Side-chain preferences of a nanobody designed against a TACK group peroxiredoxin

The target is a peroxiredoxin from the TACK group, or possibly one domain of it: MAKVGIVLGTNELSKVLYAGMWAVISASMGDEVIVFATMDGVKAFLKENPDFKVTDEASKKVKESKEDVLSYYRKAKKTGKLKIYACSYASKLFGLEKGNYDDVVDDIVGITSFQMDLEGGQLLSVW

The starting binder is a nanobody (VHH) of 122 residues: EVQLVESGGGLVQPGGSLTLSCAASGFTISSYIVAWYRQAPGKKRELVAGIGPYGIKIYMDSVKGRFTISRDNAKNSVYLQMNSLRAEDTAVYYCAAVRLLGIDPPGISFYWGQGTLVTVSS

Here is the predicted structure of the unmutated complex.
């Protein structure tokens, strides 16, 4: 079993989906997965109004498909192997509290807590 | 009779190339996310590359620029082109597939069969 860290720094729809793909595959294979949403990436996990950027062709195709990109994260959480953290700095920057985030978000933490939990696992950065 | 079958591994010198294949049978791979994993003896497995149904590709940092993932839906297959191989690329390579909607194969049909061995000897 391995640890996989995914830094999600963007709310571009295709990239939020792509990070979710990586998370659900890794969690389904039994890896411990930690997603750290930072900067605009925290906007993807808003409870009421997820805010996605749709600027590239892949994002436009995903939007046209009406695919629920958060379903990848929910499927991964059902394995018991996924944790999702929202960056405390980004949360403060946008005036967001735990209650503003979808239930899939486990906690608001700093980057140091994320780094400690990852403990040298494989790291993927999605910006 | 749902399967993902890896092939194309072998022995290669550093700097050499190999193409790995992941062939699906019993289901249509075109709507799936497919990923390649690798595991060296005594090491933790790691996700190497992935490709989504819309062609979005991910690579681990150490293989970017050397490895290329692709899909051929007409052949119901996904490929990993590995160039500029290094000793640290030596591992058993596995593929896996996942889909969020529709009828999945029985269970979550991630297949970790025997894989395909890649050996890069100095």
């Amino acid at each position: 079993m391995a640890k996989v860290g995914i830094v999600l720094g963007t709310n571009e729809l295709s990239k939020v989906l792509y990070a979710g793909m990586w998370a659900v595959i890794s969690a389904s294979m039994g890896d411990e997965v930690i997603v750290f949403a930072t900067m605009d990436g925290v906007k993807a996990f808003l409870k009421e109004n997820p805010d996605f950027k749709v600027t590239d062709e892949a994002s436009k195709k995903v939007k046209e498909s009406k695919e629920d990109v958060l379903s990848y994260y929910r499927k991964a959480k059902k394995t018991g192997k996924l944790k999702i953290y929202a960056c405390s700095y980004a949360s403060k920057l946008f005036g967001l509290e735990k209650g503003n985030y979808d239930d899939v978000v486990d906690d608001i933490v700093g980057i140091t807590s994320f780094q400690m939990d990852l403990e040298g696992g494989q790291l993927l950065s999605v910006w | 009779e749902v399967q993902l079958v890896e092939s194309g591994g072998g022995l290669v010198q550093p700097g050499g190339s190999l193409t790995l294949s992941c062939a699906a049978s019993g289901f249509t791979i075109s709507s799936y996310i497919v990923a390649w994993y690798r595991q060296a003896p005594g090491k933790k497995r790691e996700l190497v590359a992935g490709i989504g149904p819309y062609g979005i590709k991910i690579y681990m940092d150490s293989v970017k620029g050397r490895f290329t993932i692709s899909r051929d839906n007409a052949k119901n297959s996904v490929y990993l082109q590995m160039n500029s191989l290094r000793a640290e690329d030596t591992a058993v390579y596995y593929c896996a597939a996942v889909r969020l909607l529709g009828i999945d194969p029985p269970g979550i049909s991630f297949y970790w069969g025997q894989g395909t061995l890649v050996t890069v000897s100095s």

The site is largely helical. Target residues Y18, M21, W22, I25, M29 and Y72 form a mostly nonpolar surface, bordered by the polar S65, E67 and K75. The nanobody meets it with all three complementarity-determining regions (CDRs) and with framework residues including Y37, R45, L47 and W112. Numbering is sequential along each chain and follows no antibody scheme. Every structure and outcome described here is computed, not measured. Each mutant is compared with the parent sequence, meaning the best design up to that point.

1. The CDR3 change L100->I is expected to enhance affinity. Leucine lies against target S71 and Y72, whereas isoleucine keeps Y72 and trades S71 for K75. Branching closer to the backbone may fit better between the aromatic ring and the aliphatic stem of the lysine. I100 is carried forward.

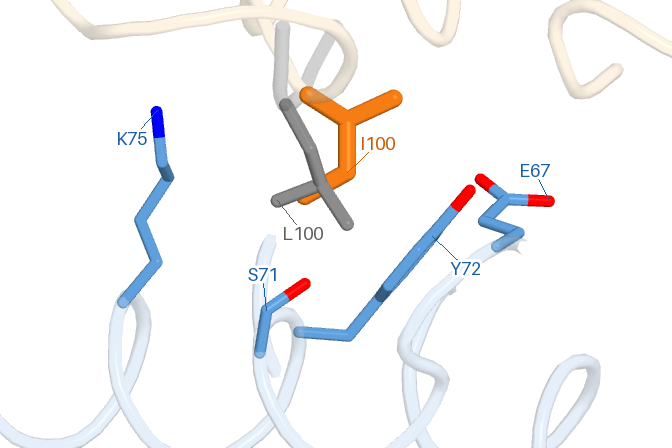
L100->I beside target S71, Y72 and K75, with the old side chain gray, the new one orange and target residues blue. The close-ups each come from a single predicted structure, whose polar contacts are dashed; the text goes by what most predictions agree on, which may be fewer bonds.

2. V98->I, also in CDR3, leaves predicted affinity about the same. Valine only grazes target V24, I25, S28 and K75, while the larger isoleucine settles against I25 and S28. Elsewhere, binder I108 gains contact with target T79 and binder I33 loses target M21. These shifts may offset one another, and the parent sequence stands.

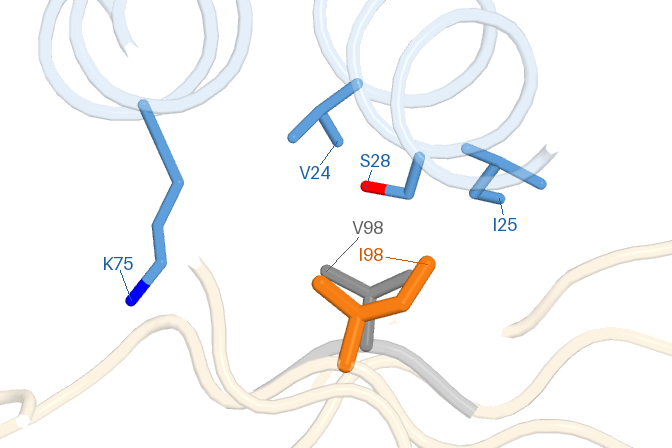
V98->I among target V24, I25, S28 and K75.

3. The CDR2 mutant Y54->N underperforms in silico. Tyrosine rests on target S65 and E67, but the short asparagine merely brushes V62. Binder R99 and D104 also lose their bonds to target K75, although binder L47 gains a backbone hydrogen bond to target Q122. A small polar residue probably offers too little packing surface at this edge, and Y54 is retained.

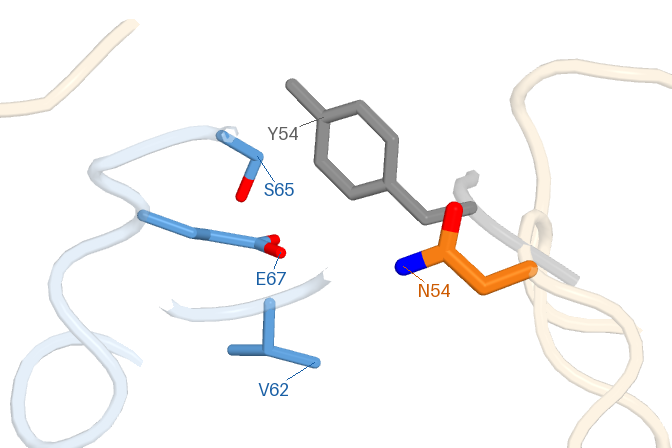
Y54->N with target V62, S65 and E67.

4. V98->K in CDR3 brings a large predicted loss. Lysine presses on target V24, S28 and K75, which valine scarcely reaches, and other CDR3 residues gain contacts. In CDR2, however, I58 loses target M21 and Y59 loses its backbone hydrogen bond to target Y18. A long, positively charged side chain is probably costly in a partly nonpolar space beside another lysine. The change is discarded.

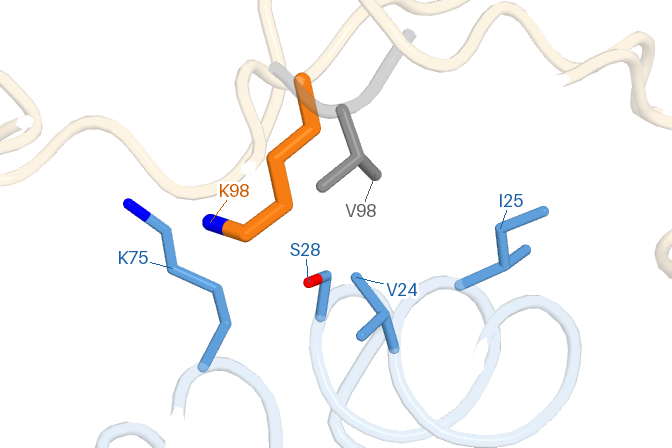
V98->K near target V24, I25, S28 and K75.

5. With G52->N in CDR2, the mutant ranks higher. Glycine, lacking a side chain, hardly meets target M21. Asparagine packs against target M21 and Y72 and hydrogen-bonds to E67 and Y72. Its amide appears to fill a gap while finding polar partners, outweighing the lost contact between binder I33 and target M21. N52 joins I100 in the parent sequence.

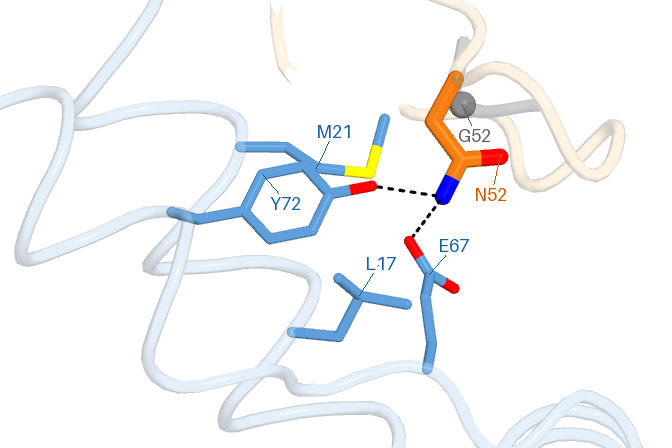
G52->N with target L17, M21, E67 and Y72.

6. R99->G in CDR3 is expected to reduce affinity. The backbone hydrogen bond to target K75 survives removal of the side chain, but neighbouring binder I100 no longer packs against that lysine. Glycine may leave the loop too flexible to hold its neighbour in place. R99 stays.

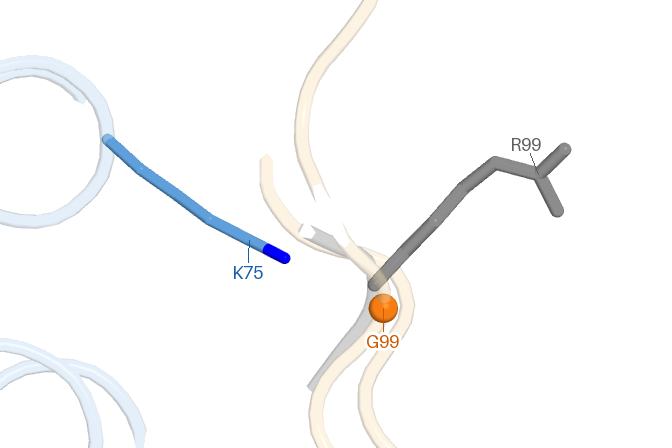
R99->G beside target K75.

7. The CDR2 change I58->L ranks lower and is not kept. Both isomers lie against target Y18, M21 and W22, so the contacts do not explain the difference. The position of the branch may matter, through either closeness of fit or backbone preference.

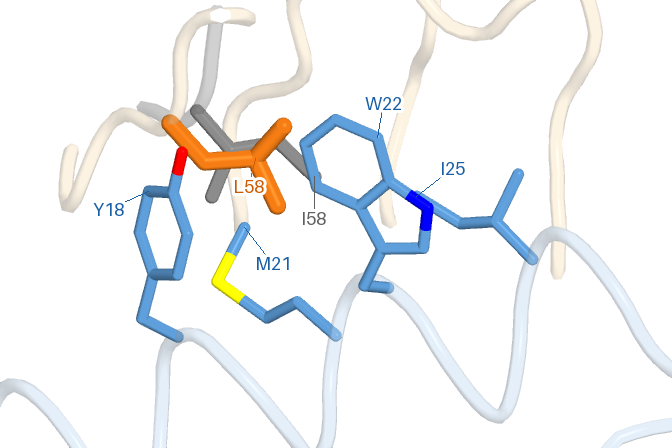
I58->L with target Y18, M21, W22 and I25.

8. At the same position, I58->Y is expected to hurt considerably. Tyrosine keeps target Y18 and W22, adds a backbone hydrogen bond to Y18 and reaches L124, but gives up M21. Binder I33 and Y37 gain contacts, yet binder L47 loses target I25, binder I56 loses target M21, and the hydrogen bond from binder N52 to target E67 disappears. The bulky ring seems to shift the whole nanobody on the site. I58 remains.

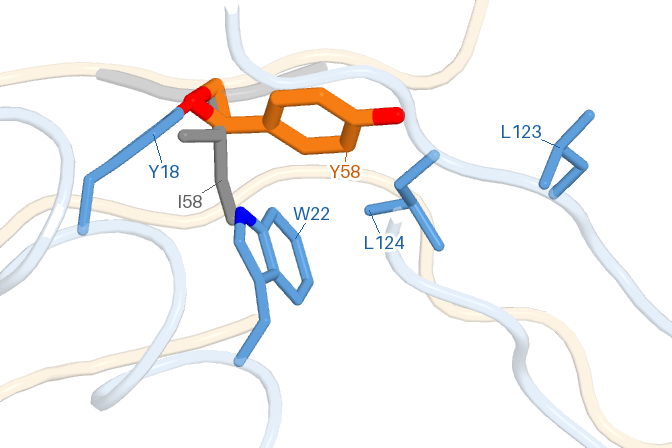
I58->Y with target Y18, W22, L123 and L124, the old binder laid onto the new pose.

9. Y59->L in CDR2 makes no clear difference in silico. Either residue hydrogen-bonds to target Y18 through its backbone, which plausibly makes the side chain less important. Binder I33 exchanges target Y72 for M21, and binder A96 picks up target M29. The parent sequence keeps Y59.

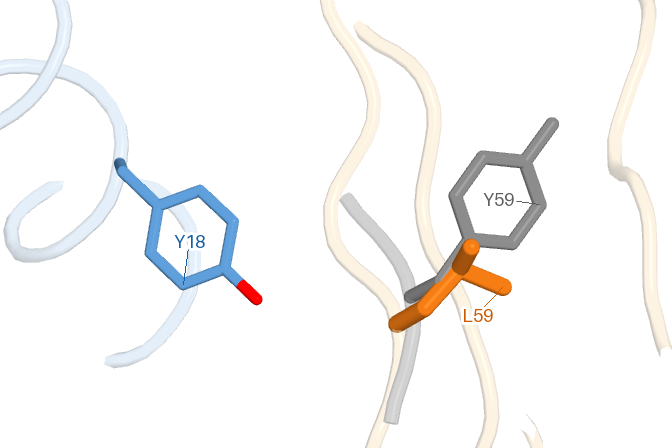
Y59->L beside target Y18.

10. For I56->F in CDR2, the result is a predicted gain. Isoleucine touches target L17, M21 and V62, and phenylalanine preserves these contacts while extending to S14 and Y18. The broad ring probably covers more of this mostly nonpolar helical surface. F56 is carried forward with N52 and I100.

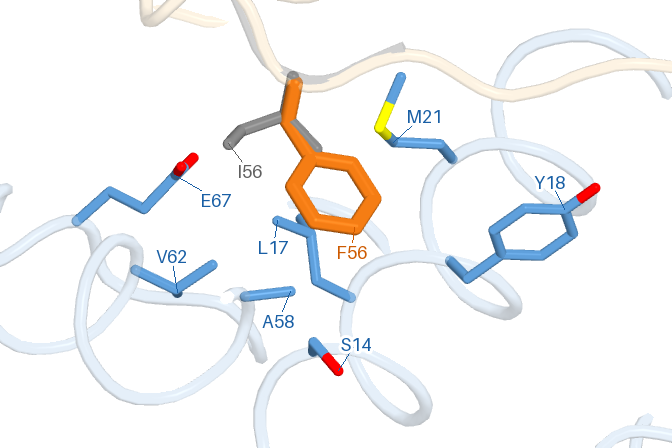
I56->F among target S14, L17, Y18, M21 and V62.

11. V98->K, now made in the updated parent sequence, ranks far lower. Valine here sits against target S28, whereas the mutant yields no reliable model of the complex, so its contacts cannot be read. The result again suggests that this CDR3 position tolerates a long, charged side chain poorly. V98 is retained.

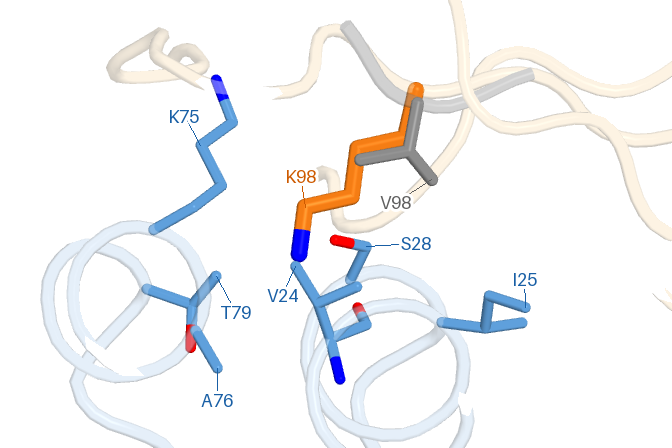
V98->K laid onto the earlier design's pose, near target V24, I25, S28 and K75.

12. The charge reversal K57->D in CDR2 is predicted to be about neutral. Lysine and aspartate alike only skim target Y18, so this side chain probably contributes little to the interface. The change is not adopted.

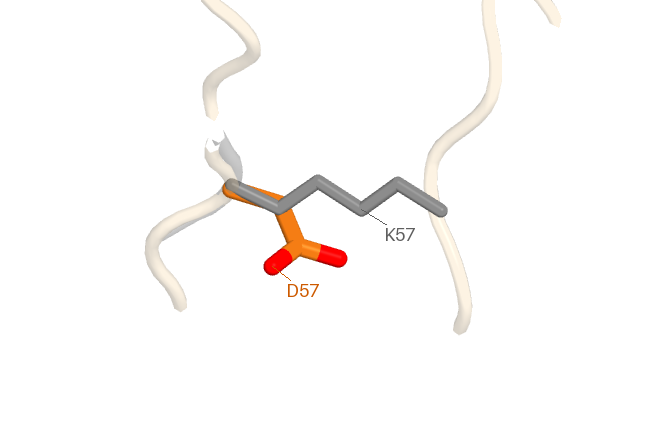
K57->D, with no target residue close enough to be drawn.

13. R99->Q in CDR3 ranks about level with the parent sequence, which stays as it is. The backbone hydrogen bond to target K75 gives way to a glancing contact. Since glycine kept that bond and ranked lower, having a side chain to restrain the loop may matter more than either the bond or the positive charge.

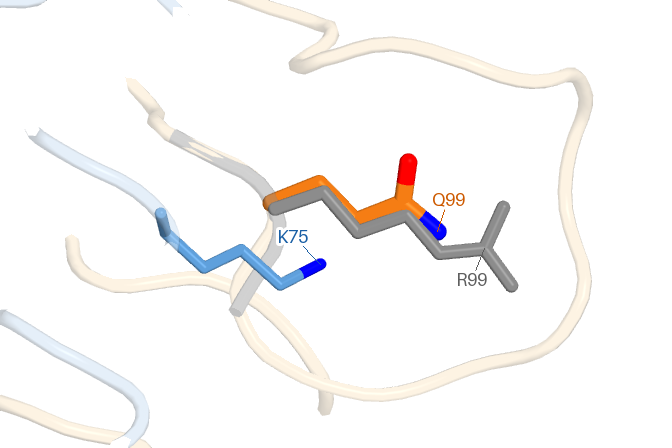
R99->Q beside target K75.

14. In CDR1, I33->K is expected to reduce affinity sharply. Isoleucine nestles against target I25 and Y72, but with lysine the nanobody cannot be placed on the target with confidence. A likely reason is the cost of burying a charge in the nonpolar centre of the site. I33 is kept.

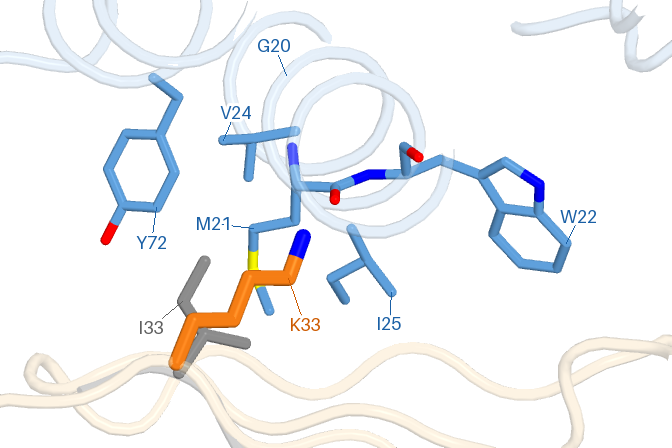
I33->K laid onto the earlier design's pose, near target M21, V24, I25 and Y72.

15. D104->Q in CDR3 is expected neither to help nor to hurt appreciably. The salt bridge from aspartate to target K75 becomes a hydrogen bond from glutamine, suggesting that a neutral polar partner serves this lysine about as well. D104 remains in place.

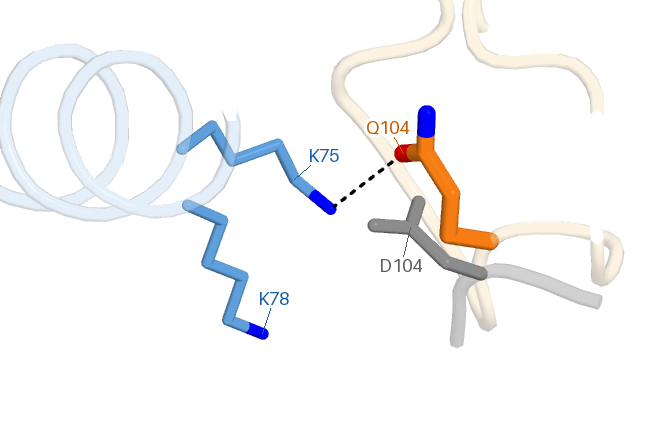
D104->Q with target K75 and K78.

16. The CDR2 mutant Y54->L performs much like the parent sequence in silico and is not carried forward. Leucine keeps the contact with target E67 but not S65, and binder N52 stops packing against target Y72. Set beside the asparagine mutant, this suggests that position 54 needs some nonpolar bulk, though not necessarily a ring.

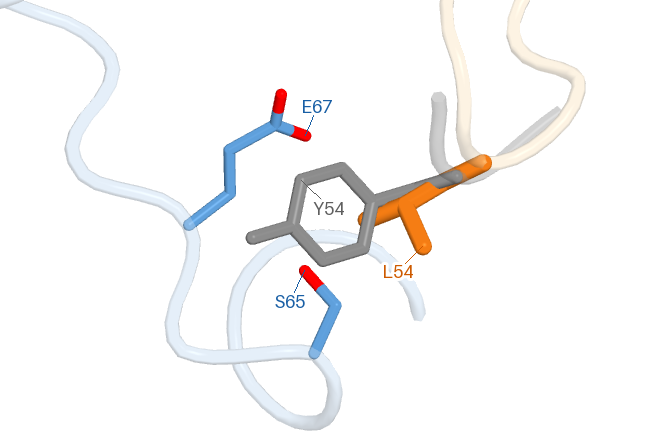
Y54->L with target S65 and E67.

The best design of the series carries G52->N + I56->F + L100->I. It ranks far higher than the starting nanobody, and its interface is predicted with confidence.

Its sequence is: EVQLVESGGGLVQPGGSLTLSCAASGFTISSYIVAWYRQAPGKKRELVAGINPYGFKIYMDSVKGRFTISRDNAKNSVYLQMNSLRAEDTAVYYCAAVRILGIDPPGISFYWGQGTLVTVSS

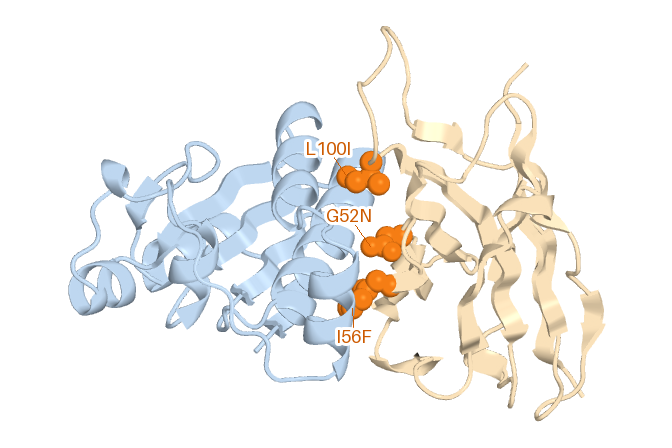
The final complex, with the target pale blue, the binder pale orange and side chains that differ from the start as orange spheres.

Against this target, the predictions favor a binder that covers the nonpolar helical surface with well-fitted hydrophobic side chains and offers polar partners at its border. In CDR2, they favor phenylalanine at 56 over target L17, Y18 and M21, isoleucine at 58 against target Y18, M21 and W22, and asparagine at 52 to hydrogen-bond with target E67 and Y72. Tyrosine or leucine serves at binder position 54. In the other loops, branched aliphatic residues are preferred: isoleucine at 33 and 100, both against target Y72, and valine or isoleucine at 98. Binder A35, Y37, R45, L47, F110 and W112 complete the modelled interface around target W22, I25 and M29, although alternatives there are untested.

Binder positions 57, 59 and 104 tolerate the replacements tried, and 99 accepts glutamine. The predictions weigh most heavily against lysine at 33 or 98 and tyrosine at 58, and also disfavor leucine at 58, asparagine at 54 and glycine at 99. Added bulk appears to be favored where it suits the local chemistry and leaves the rest of the interface largely in place.